# Changing a nanobody against a Bacteroidota helix-turn-helix transcriptional regulator

The target is a helix-turn-helix transcriptional regulator from Bacteroidota, possibly just one domain of it.

Target sequence: MPVMLSAVVEAKKEELGVTQKGLASILGIGAPKLSQILNGKRDPDVGFLKSLHQKLGIDGNFILEKV

Starting nanobody, numbered sequentially along the chain: QVQLVESGGGSVQAGGSLRLSCAASGNTFSRSILGWFRQAPGKEREGVAALLSSSGRAYYADSVKGRFTVSLDNAKNTVYLQMNSLKPEDTALYYCAAERLERNSSGRYSPSSSYWGQGTQVTVSA

All structures here are generated by a model, and all binding effects are predicted from those structures rather than measured.

## 1. Tyr59Phe and Glu99Ile

The binder's Tyr59, in CDR2, rests on target Ala7 and Glu10. Glu99, in CDR3, touches target Phe62 and hydrogen-bonds to the backbone of target Asp59, close to that residue's negative charge. How does this pair of changes affect binding?

Predicted binding is about the same, so the starting design remains the baseline. The pose shifts, with Phe59 adding target Ser6 and Ile99 moving onto target Met4. Relief from the charge repulsion may be offset by lost contacts, including binder Arg31's salt bridge to target Glu15.

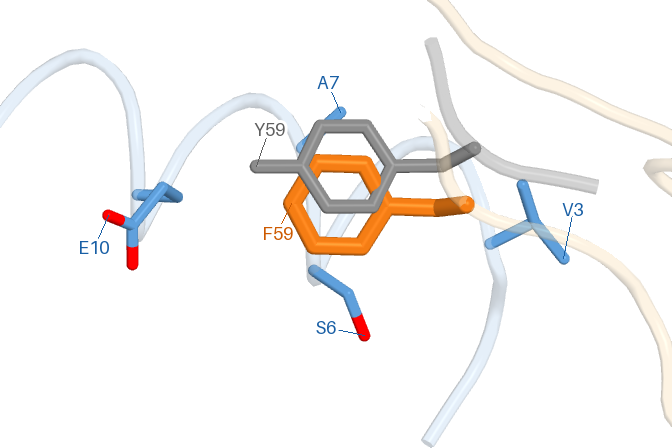
Tyr59Phe beside target Val3, Ser6, Ala7 and Glu10, with the old side chain gray, the new one orange and the target's residues blue. Only one of the repeated predictions is pictured each time, with dashes for its possible hydrogen bonds; the text goes by what most predictions agree on, which may be fewer bonds.

## 2. Glu99Met, Leu101Lys and Arg103Gly

All three positions lie in CDR3. Glu99 sits by target Asp59 and Phe62, Leu101 grazes target Ala11, Lys12 and Glu15, and Arg103 just reaches that same glutamate. Would skipping this variant mean missing a better binder?

No, it is predicted to bind about equally well, and the baseline stays. In a shifted pose, Met99 lies against target Met4 and Phe62, and Gly103 has no lasting contact. Lys101 pairs with target Glu15 while binder Arg31 lets go of it, which looks like an even trade.

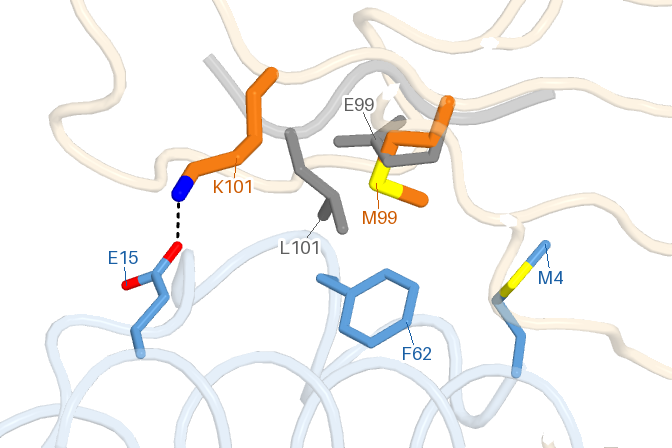
Glu99Met and Leu101Lys near target Met4, Glu15 and Phe62, with the old binder laid onto the new pose.

## 3. Leu101Phe and Arg108Tyr

Leu101 only brushes the target's first helix, and Arg108, also in CDR3, has no consistent partner. Is the variant with two aromatic rings here predicted to be the better binder?

No, it is predicted to be worse and is set aside. The model cannot place it reliably on the target, so no contacts are available to explain the decline.

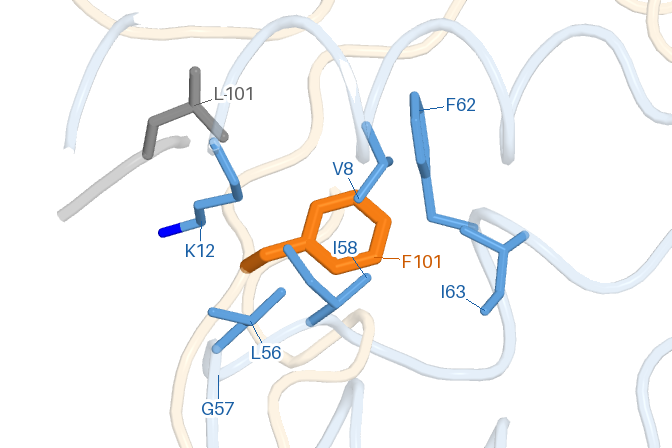
Leu101Phe laid onto the earlier design's pose, near target Val8, Lys12, Ile58 and Phe62.

## 4. Arg31Tyr and Ser114His

Arg31, in CDR1, forms a salt bridge with target Glu15, and Ser114, in CDR3, hydrogen-bonds to target Asp59. Briefly, what do these changes do to binding?

They sharply impair it in the prediction, and neither is kept. No trustworthy pose emerges. Tyrosine cannot supply the salt bridge, and histidine may be too large for the serine's place, but either could be responsible.

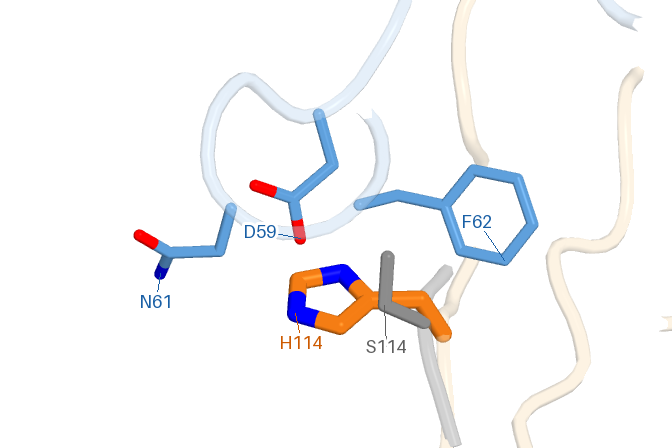
Ser114His laid onto the earlier design's pose, near target Asp59, Asn61 and Phe62.

## 5. Arg108Tyr and Ser112Thr

Arg108 has no regular contact with the target, while Ser112, further along CDR3, hydrogen-bonds to the backbone of target Asp59. What effect does this combination have?

Predicted binding suffers, so the baseline holds. The pose is again too uncertain to interpret. Arg108Tyr also appears in step 3, which makes it a suspect, though it is never tested alone.

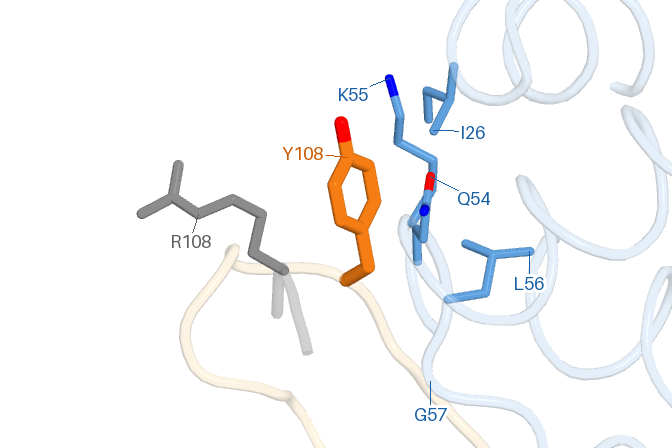
Arg108Tyr laid onto the earlier design's pose, near target Lys55, Leu56 and Gly57.

## 6. Ser55Leu and Tyr59Glu

Both CDR2 residues face the target's first helix: Ser55 hydrogen-bonds to its Glu14, and Tyr59 covers its Ala7 and Glu10. Would leaving this pair out cost us a better binder?

No, predicted binding falls steeply, and the pair is dropped. Without a dependable pose, the reasons are inferences. Leucine has no hydroxyl to offer target Glu14, and glutamate replaces a packing ring with a negative charge beside target Glu10.

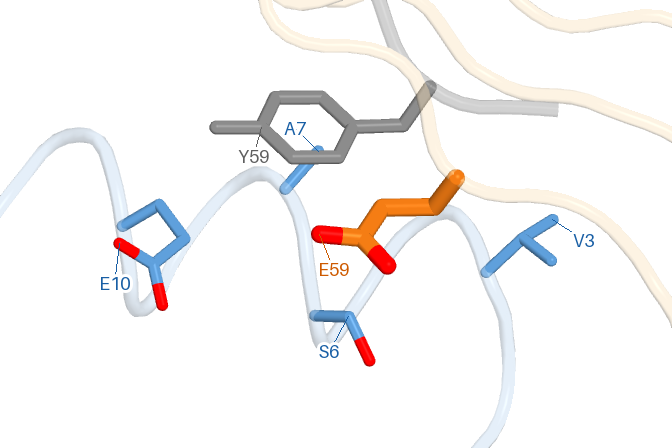
Tyr59Glu beside target Val3, Ser6, Ala7 and Glu10.

## 7. Tyr59Phe, Tyr109Phe and Ser112Thr

Tyr59 lies on target Ala7 and Glu10. In CDR3, Tyr109 has no stable contact and Ser112 bonds to the backbone of target Asp59. Does the model expect this variant to bind better?

Yes, and all three changes enter the new baseline. The pose shifts, and Phe59 extends its reach to target Val3 and Ser6. Phe109 settles against target Glu15, with its backbone hydrogen-bonding to target Lys12 and Glu15. Thr112 loses its hold, as does binder Arg31.

The new anchoring at position 109 is a plausible source of the gain. The other two changes have appeared before without an improvement, but with different partners, so the credit stays shared.

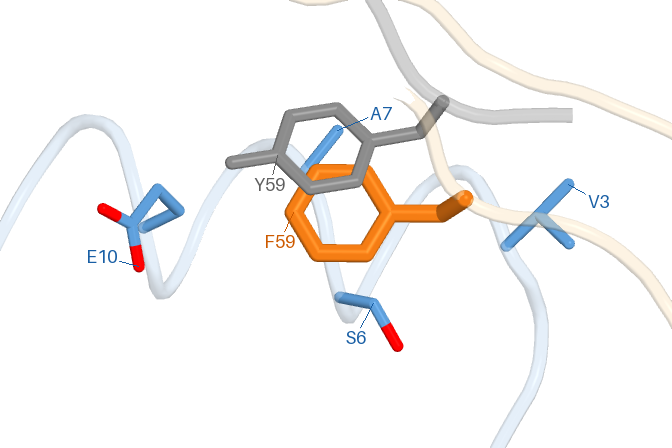
Tyr59Phe beside target Val3, Ser6, Ala7 and Glu10.

## 8. Leu52Arg, Leu101Phe and Phe109Asp

Leu52, in CDR2, sits against target Glu10 and Ala11. Leu101 skims target Ala11, and Phe109 holds target Lys12 and Glu15. In short, what happens to binding?

It is predicted to weaken, and the baseline is unchanged. The pose moves, giving salt bridges from Arg52 to target Glu14 and from Asp109 to target Lys12, which Phe101 also touches. However, Asp109 lies near the like charge of target Glu15 and lacks the earlier backbone bonds, while binder Ser54 and Ser55 release target Glu14. The new salt bridges apparently do not repay those losses.

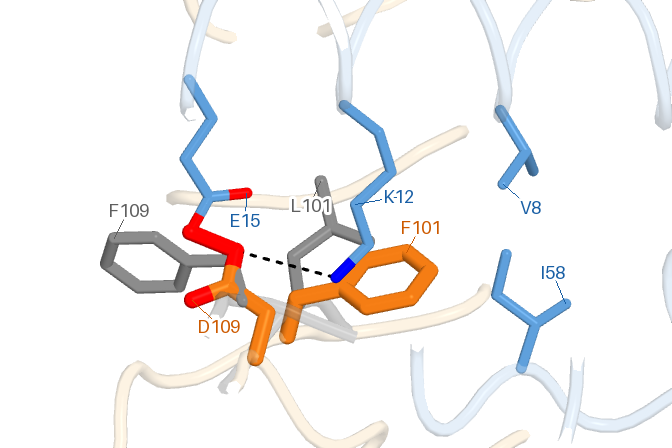
Phe109Asp and Leu101Phe near target Val8, Lys12, Glu15 and Ile58, with the old binder laid onto the new pose.

## 9. Leu52Asn and Ser55Tyr

Leu52 covers target Glu10 and Ala11, and Ser55 hydrogen-bonds to target Glu14, a turn further along the helix. How does binding respond to these CDR2 changes?

It suffers badly in the prediction, and both are discarded. The model finds no convincing pose. Asparagine may be too polar to sit over the alanine, and, as in step 6, a large side chain may not fit where Ser55 does.

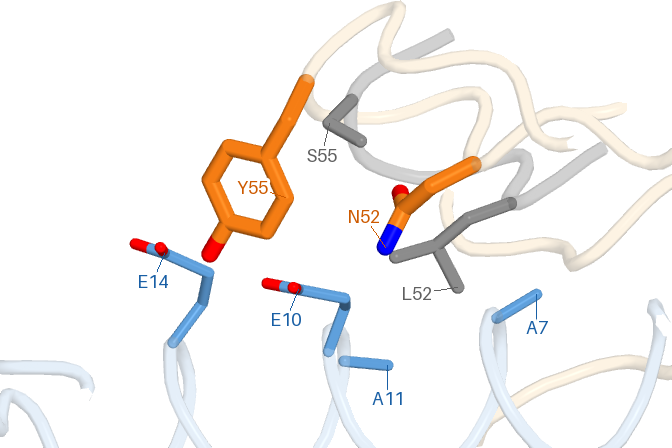
Leu52Asn and Ser55Tyr beside target Ala7, Glu10, Ala11 and Glu14.

## 10. Ile33Leu and Phe109Leu

Ile33, in CDR1, meets the nonpolar patch of target Met4, Ala7 and Val8. Phe109 leans on target Glu15 and makes backbone bonds to it and to target Lys12. Would passing over these leucines mean missing a better binder?

Yes, predicted binding improves, and both join the baseline. Leu33 keeps the patch and also reaches target Phe62, perhaps because its branch point lies further from the backbone. Leu109 preserves the phenylalanine's contacts, suggesting that they need no ring. Binder Glu99 now touches target Met4 and Lys66, though it also nears the like-charged target Glu65.

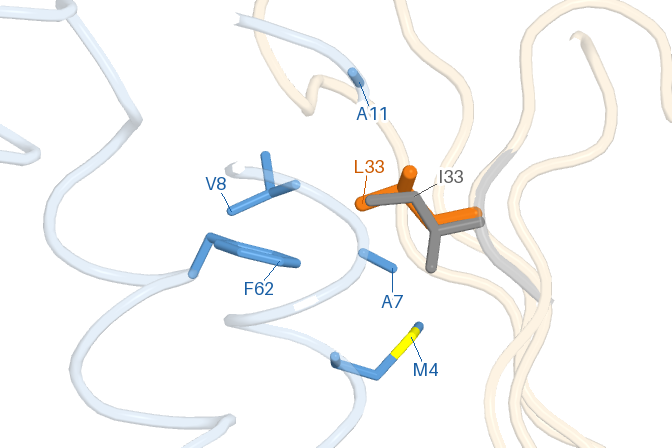
Ile33Leu among target Met4, Ala7, Val8, Ala11 and Phe62.

## 11. Glu99Asp and Arg108Trp

Glu99 touches target Met4 and Phe62 and forms a salt bridge with target Lys66, but sits near target Glu65. Arg108 lies close to another positive charge, target Lys12. Is this variant predicted to bind more strongly?

Yes, and it becomes the baseline. The shorter Asp99 keeps Phe62 and the salt bridge without crowding Glu65. Trp108 rests on target Lys55, Leu56 and Gly57, and the framework's Phe37 and Trp116 close on target Lys66. Each change removes a likely repulsion, so either may contribute. The aromatic Tyr108 appeared in poorer variants, but those predate the pose shift of step 7.

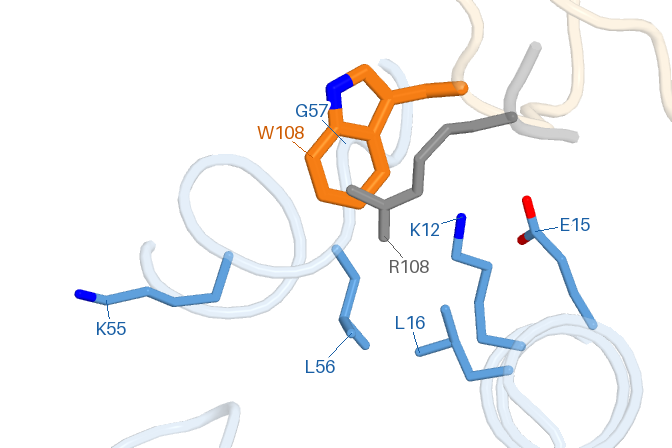
Arg108Trp near target Lys12, Glu15, Lys55, Leu56 and Gly57.

## 12. Arg57Lys and Trp108Val

The binder's Arg57, in CDR2, forms a salt bridge with target Glu10 but also approaches the positive target Lys13. Trp108 spans target Lys55, Leu56 and Gly57. Briefly, what does this pair do to binding?

It improves predicted binding, and both changes carry forward. Lys57 keeps the salt bridge and stays clear of target Lys13, which may explain the gain. Val108 touches only target Gly57, and binder Leu109 loses its backbone bond to target Glu15. The tryptophan's broad contact therefore seems dispensable.

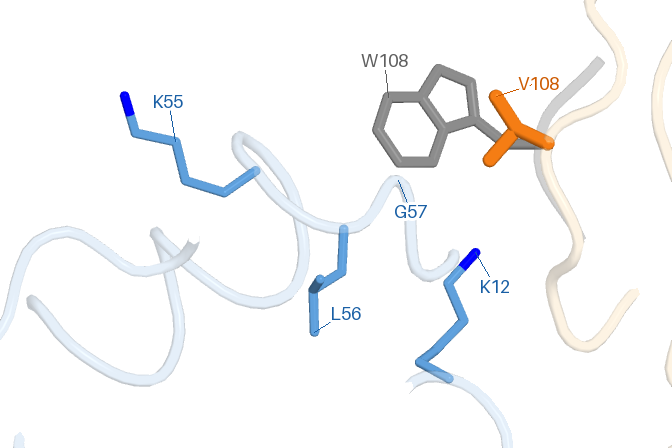
Trp108Val near target Lys12, Lys55, Leu56 and Gly57.

## 13. Asp99Phe and Gly107Asn

Asp99 touches target Phe62 and pairs with target Lys66, while Gly107, also in CDR3, hardly reaches target Glu15. What is the effect of replacing them?

Predicted binding is much poorer, so the baseline stands. Phe99 contacts target Met4 and Phe62, and Asn107 stays peripheral. The salt bridge is gone, along with binder Ser114's hydrogen bond to target Lys66, a likely cost. Nonpolar residues at position 99 were tolerated in steps 1 and 2, but that baseline had no such bridge to lose.

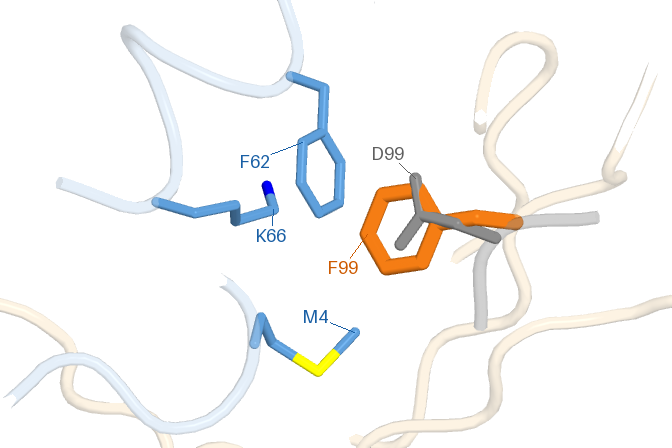
Asp99Phe beside target Met4, Phe62 and Lys66.

## 14. Leu33Pro and Ser114Phe

Leu33 nestles among target Met4, Ala7, Val8 and Phe62, and Ser114 hydrogen-bonds to target Glu65 and Lys66. Would we miss a better binder by omitting this variant?

No, it is expected to bind far worse and is left behind. Pro33 picks up target Ala11 but gives up Met4 and Phe62. Phe114 contacts those two and target Lys66, yet cannot make serine's hydrogen bonds. The salt bridges of binder Asp99 and Arg103 also vanish, suggesting that the added packing comes at the expense of polar anchors.

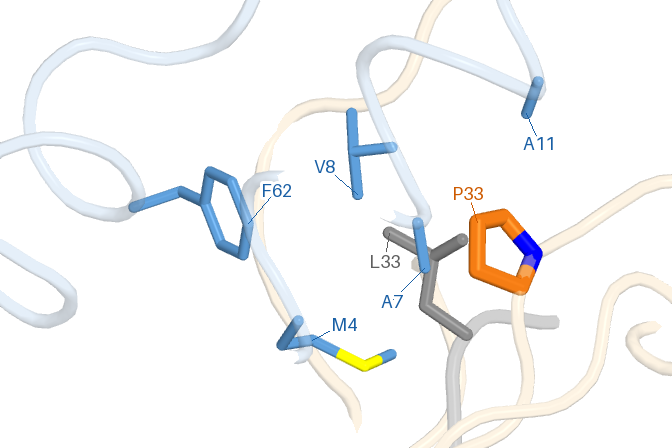
Leu33Pro among target Met4, Ala7, Val8, Ala11 and Phe62.

## 15. Ala50Val and Asp99Leu

Ala50, in CDR2, fits against target Val3 and Met4. Asp99 meets target Phe62 and Lys66. Does the prediction favor this more hydrophobic variant?

No, it is predicted to be far worse, and the baseline remains. Val50 finds no new partners, and Leu99 keeps Phe62 without the salt bridge. Binder Leu33 loses target Phe62, and Ser110 loses its bond to the backbone of target Gly57. The missing charge echoes step 13, although valine's extra bulk could also matter.

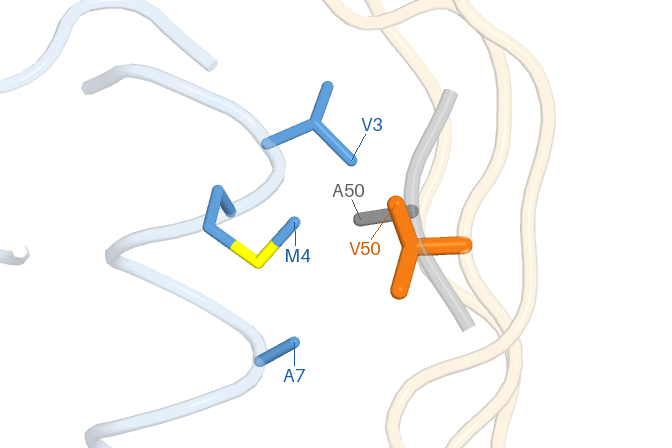
Ala50Val beside target Val3, Met4 and Ala7.

## 16. Arg103Trp and Pro111Asn

In CDR3, Arg103 now forms a salt bridge with target Glu15, and Pro111 tucks against target Val8, Ile58 and Phe62. How does binding fare?

It is heavily impaired in the model, so neither change stays. Trp103 lies on target Lys12 and Glu15, replacing the salt bridge with a hydrogen bond. Asn111 makes no lasting contact, and binder Leu109 comes away from the helix. Proline may both fill a nonpolar hollow and hold the loop in shape, though this pair cannot separate its role from the arginine's.

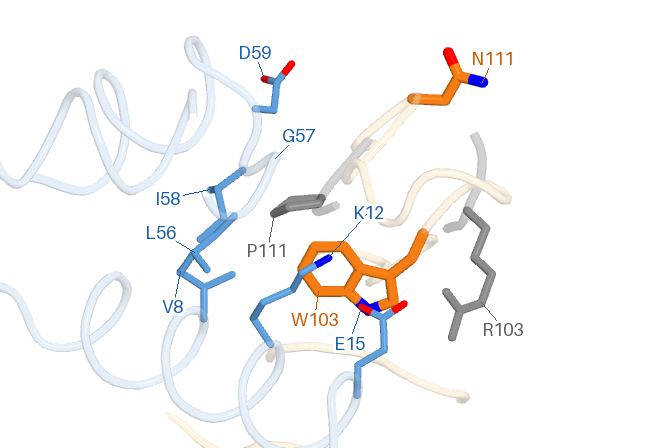
Arg103Trp and Pro111Asn near target Val8, Lys12, Glu15 and Ile58.

## 17. Leu33Phe and Leu52Ile

Leu33 contacts target Met4, Ala7, Val8 and Phe62, while Leu52 contacts target Glu10 and Ala11. How do these nonpolar substitutions affect binding?

Predicted binding drops sharply, and the leucines are retained. Ile52 keeps the same partners, but Phe33 loses target Ala7. Binder Val108 and Pro111 also slip off target Gly57 and Val8, respectively. The larger ring may wedge the surfaces apart, although such modest contact losses do not fully explain the size of the drop.

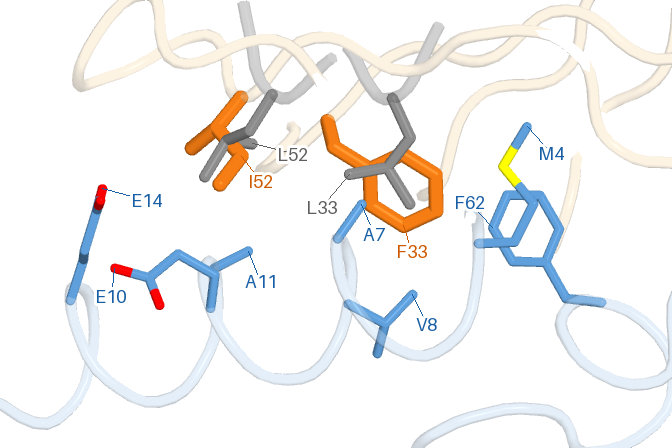
Leu33Phe and Leu52Ile near target Met4, Ala7, Val8, Glu10, Ala11 and Phe62.

## 18. Leu52Phe and Arg103Asp

Leu52 rests on target Glu10 and Ala11, and Arg103 pairs with target Glu15. Would dropping this combination forfeit a better binder?

No, its predicted binding is much weaker, and the baseline holds. No reliable pose is found. Aspartate would turn an attraction to target Glu15 into a repulsion, and phenylalanine may fit the leucine's site poorly.

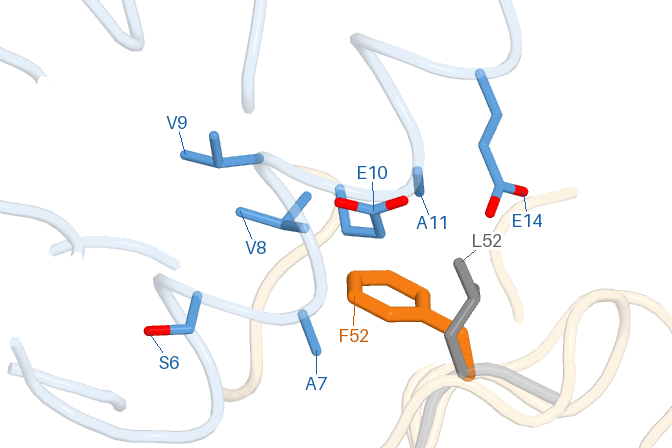
Leu52Phe laid onto the earlier design's pose, near target Ala7, Glu10, Ala11 and Glu14.

## 19. Asp99Phe and Leu109Tyr

Asp99 touches target Phe62 and pairs with target Lys66. Leu109 lies on target Glu15, with a backbone bond to target Lys12. Is this variant the better binder in the prediction?

No, it is far worse and is not adopted. Phe99 contacts target Met4 and Phe62, and Tyr109 keeps the leucine's contacts while adding a backbone bond to target Glu15. Target Lys66 finds a new partner in framework Glu44 but loses binder Asp99, Phe37 and Ser114. The resemblance to steps 13 and 15 points toward the missing aspartate.

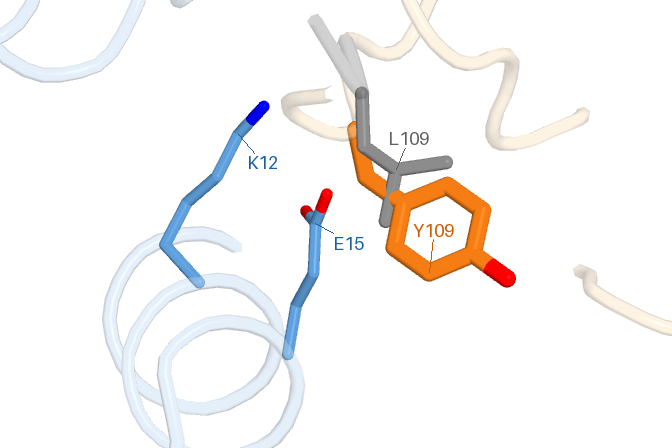
Leu109Tyr beside target Lys12 and Glu15.

## What the predictions favor for this target

The best design is the baseline from step 12, carrying Ile33Leu, Arg57Lys, Tyr59Phe, Glu99Asp, Arg108Val, Tyr109Leu and Ser112Thr. It has a confidently modelled interface and is predicted to bind far better than the starting nanobody.

Final sequence: QVQLVESGGGSVQAGGSLRLSCAASGNTFSRSLLGWFRQAPGKEREGVAALLSSSGKAFYADSVKGRFTVSLDNAKNTVYLQMNSLKPEDTALYYCAADRLERNSSGVLSPTSSYWGQGTQVTVSA

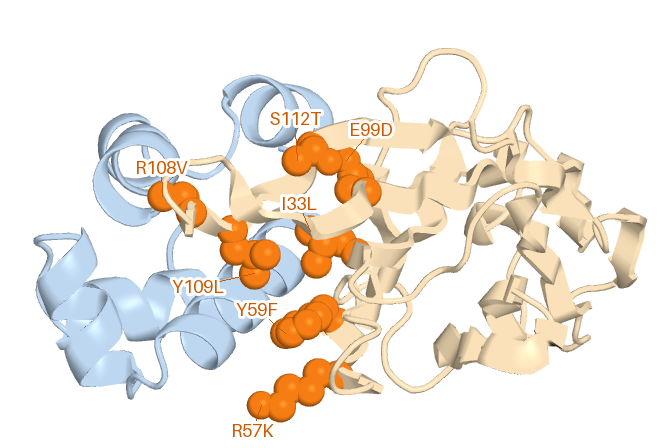
The whole final complex, with the target pale blue, the binder pale orange and the side chains that differ from the start as orange spheres.

Because the changes came in groups, the preference at any one position is an inference. At the center, the predictions favor closely fitted nonpolar side chains. Binder Leu33, Ala50 and Pro111 cover the surface formed by target Val3, Met4, Ala7, Val8, Ile58 and Phe62, while Leu52 and Phe59 lie along the first helix. Every variant that replaces Leu52 fares worse.

Around that center, they favor complementary charges: binder Lys57 for target Glu10, Arg103 for target Glu15, and the short Asp99 for target Lys66. Small hydroxyl-bearing residues supply hydrogen bonds, from binder Ser55 to target Glu14, Ser114 to target Glu65 and Lys66, and Ser110 to the backbone of the target's Gly57–Asp59 loop. Uncharged Val108 and Leu109 suit the edge near target Lys12.

The predictions argue against bulky replacements for binder Ser55 and Ser114, against proline or phenylalanine at position 33, and against trading an established salt bridge for more nonpolar contact. They also disfavor placing a charge beside its like, even when the same side chain makes a salt bridge.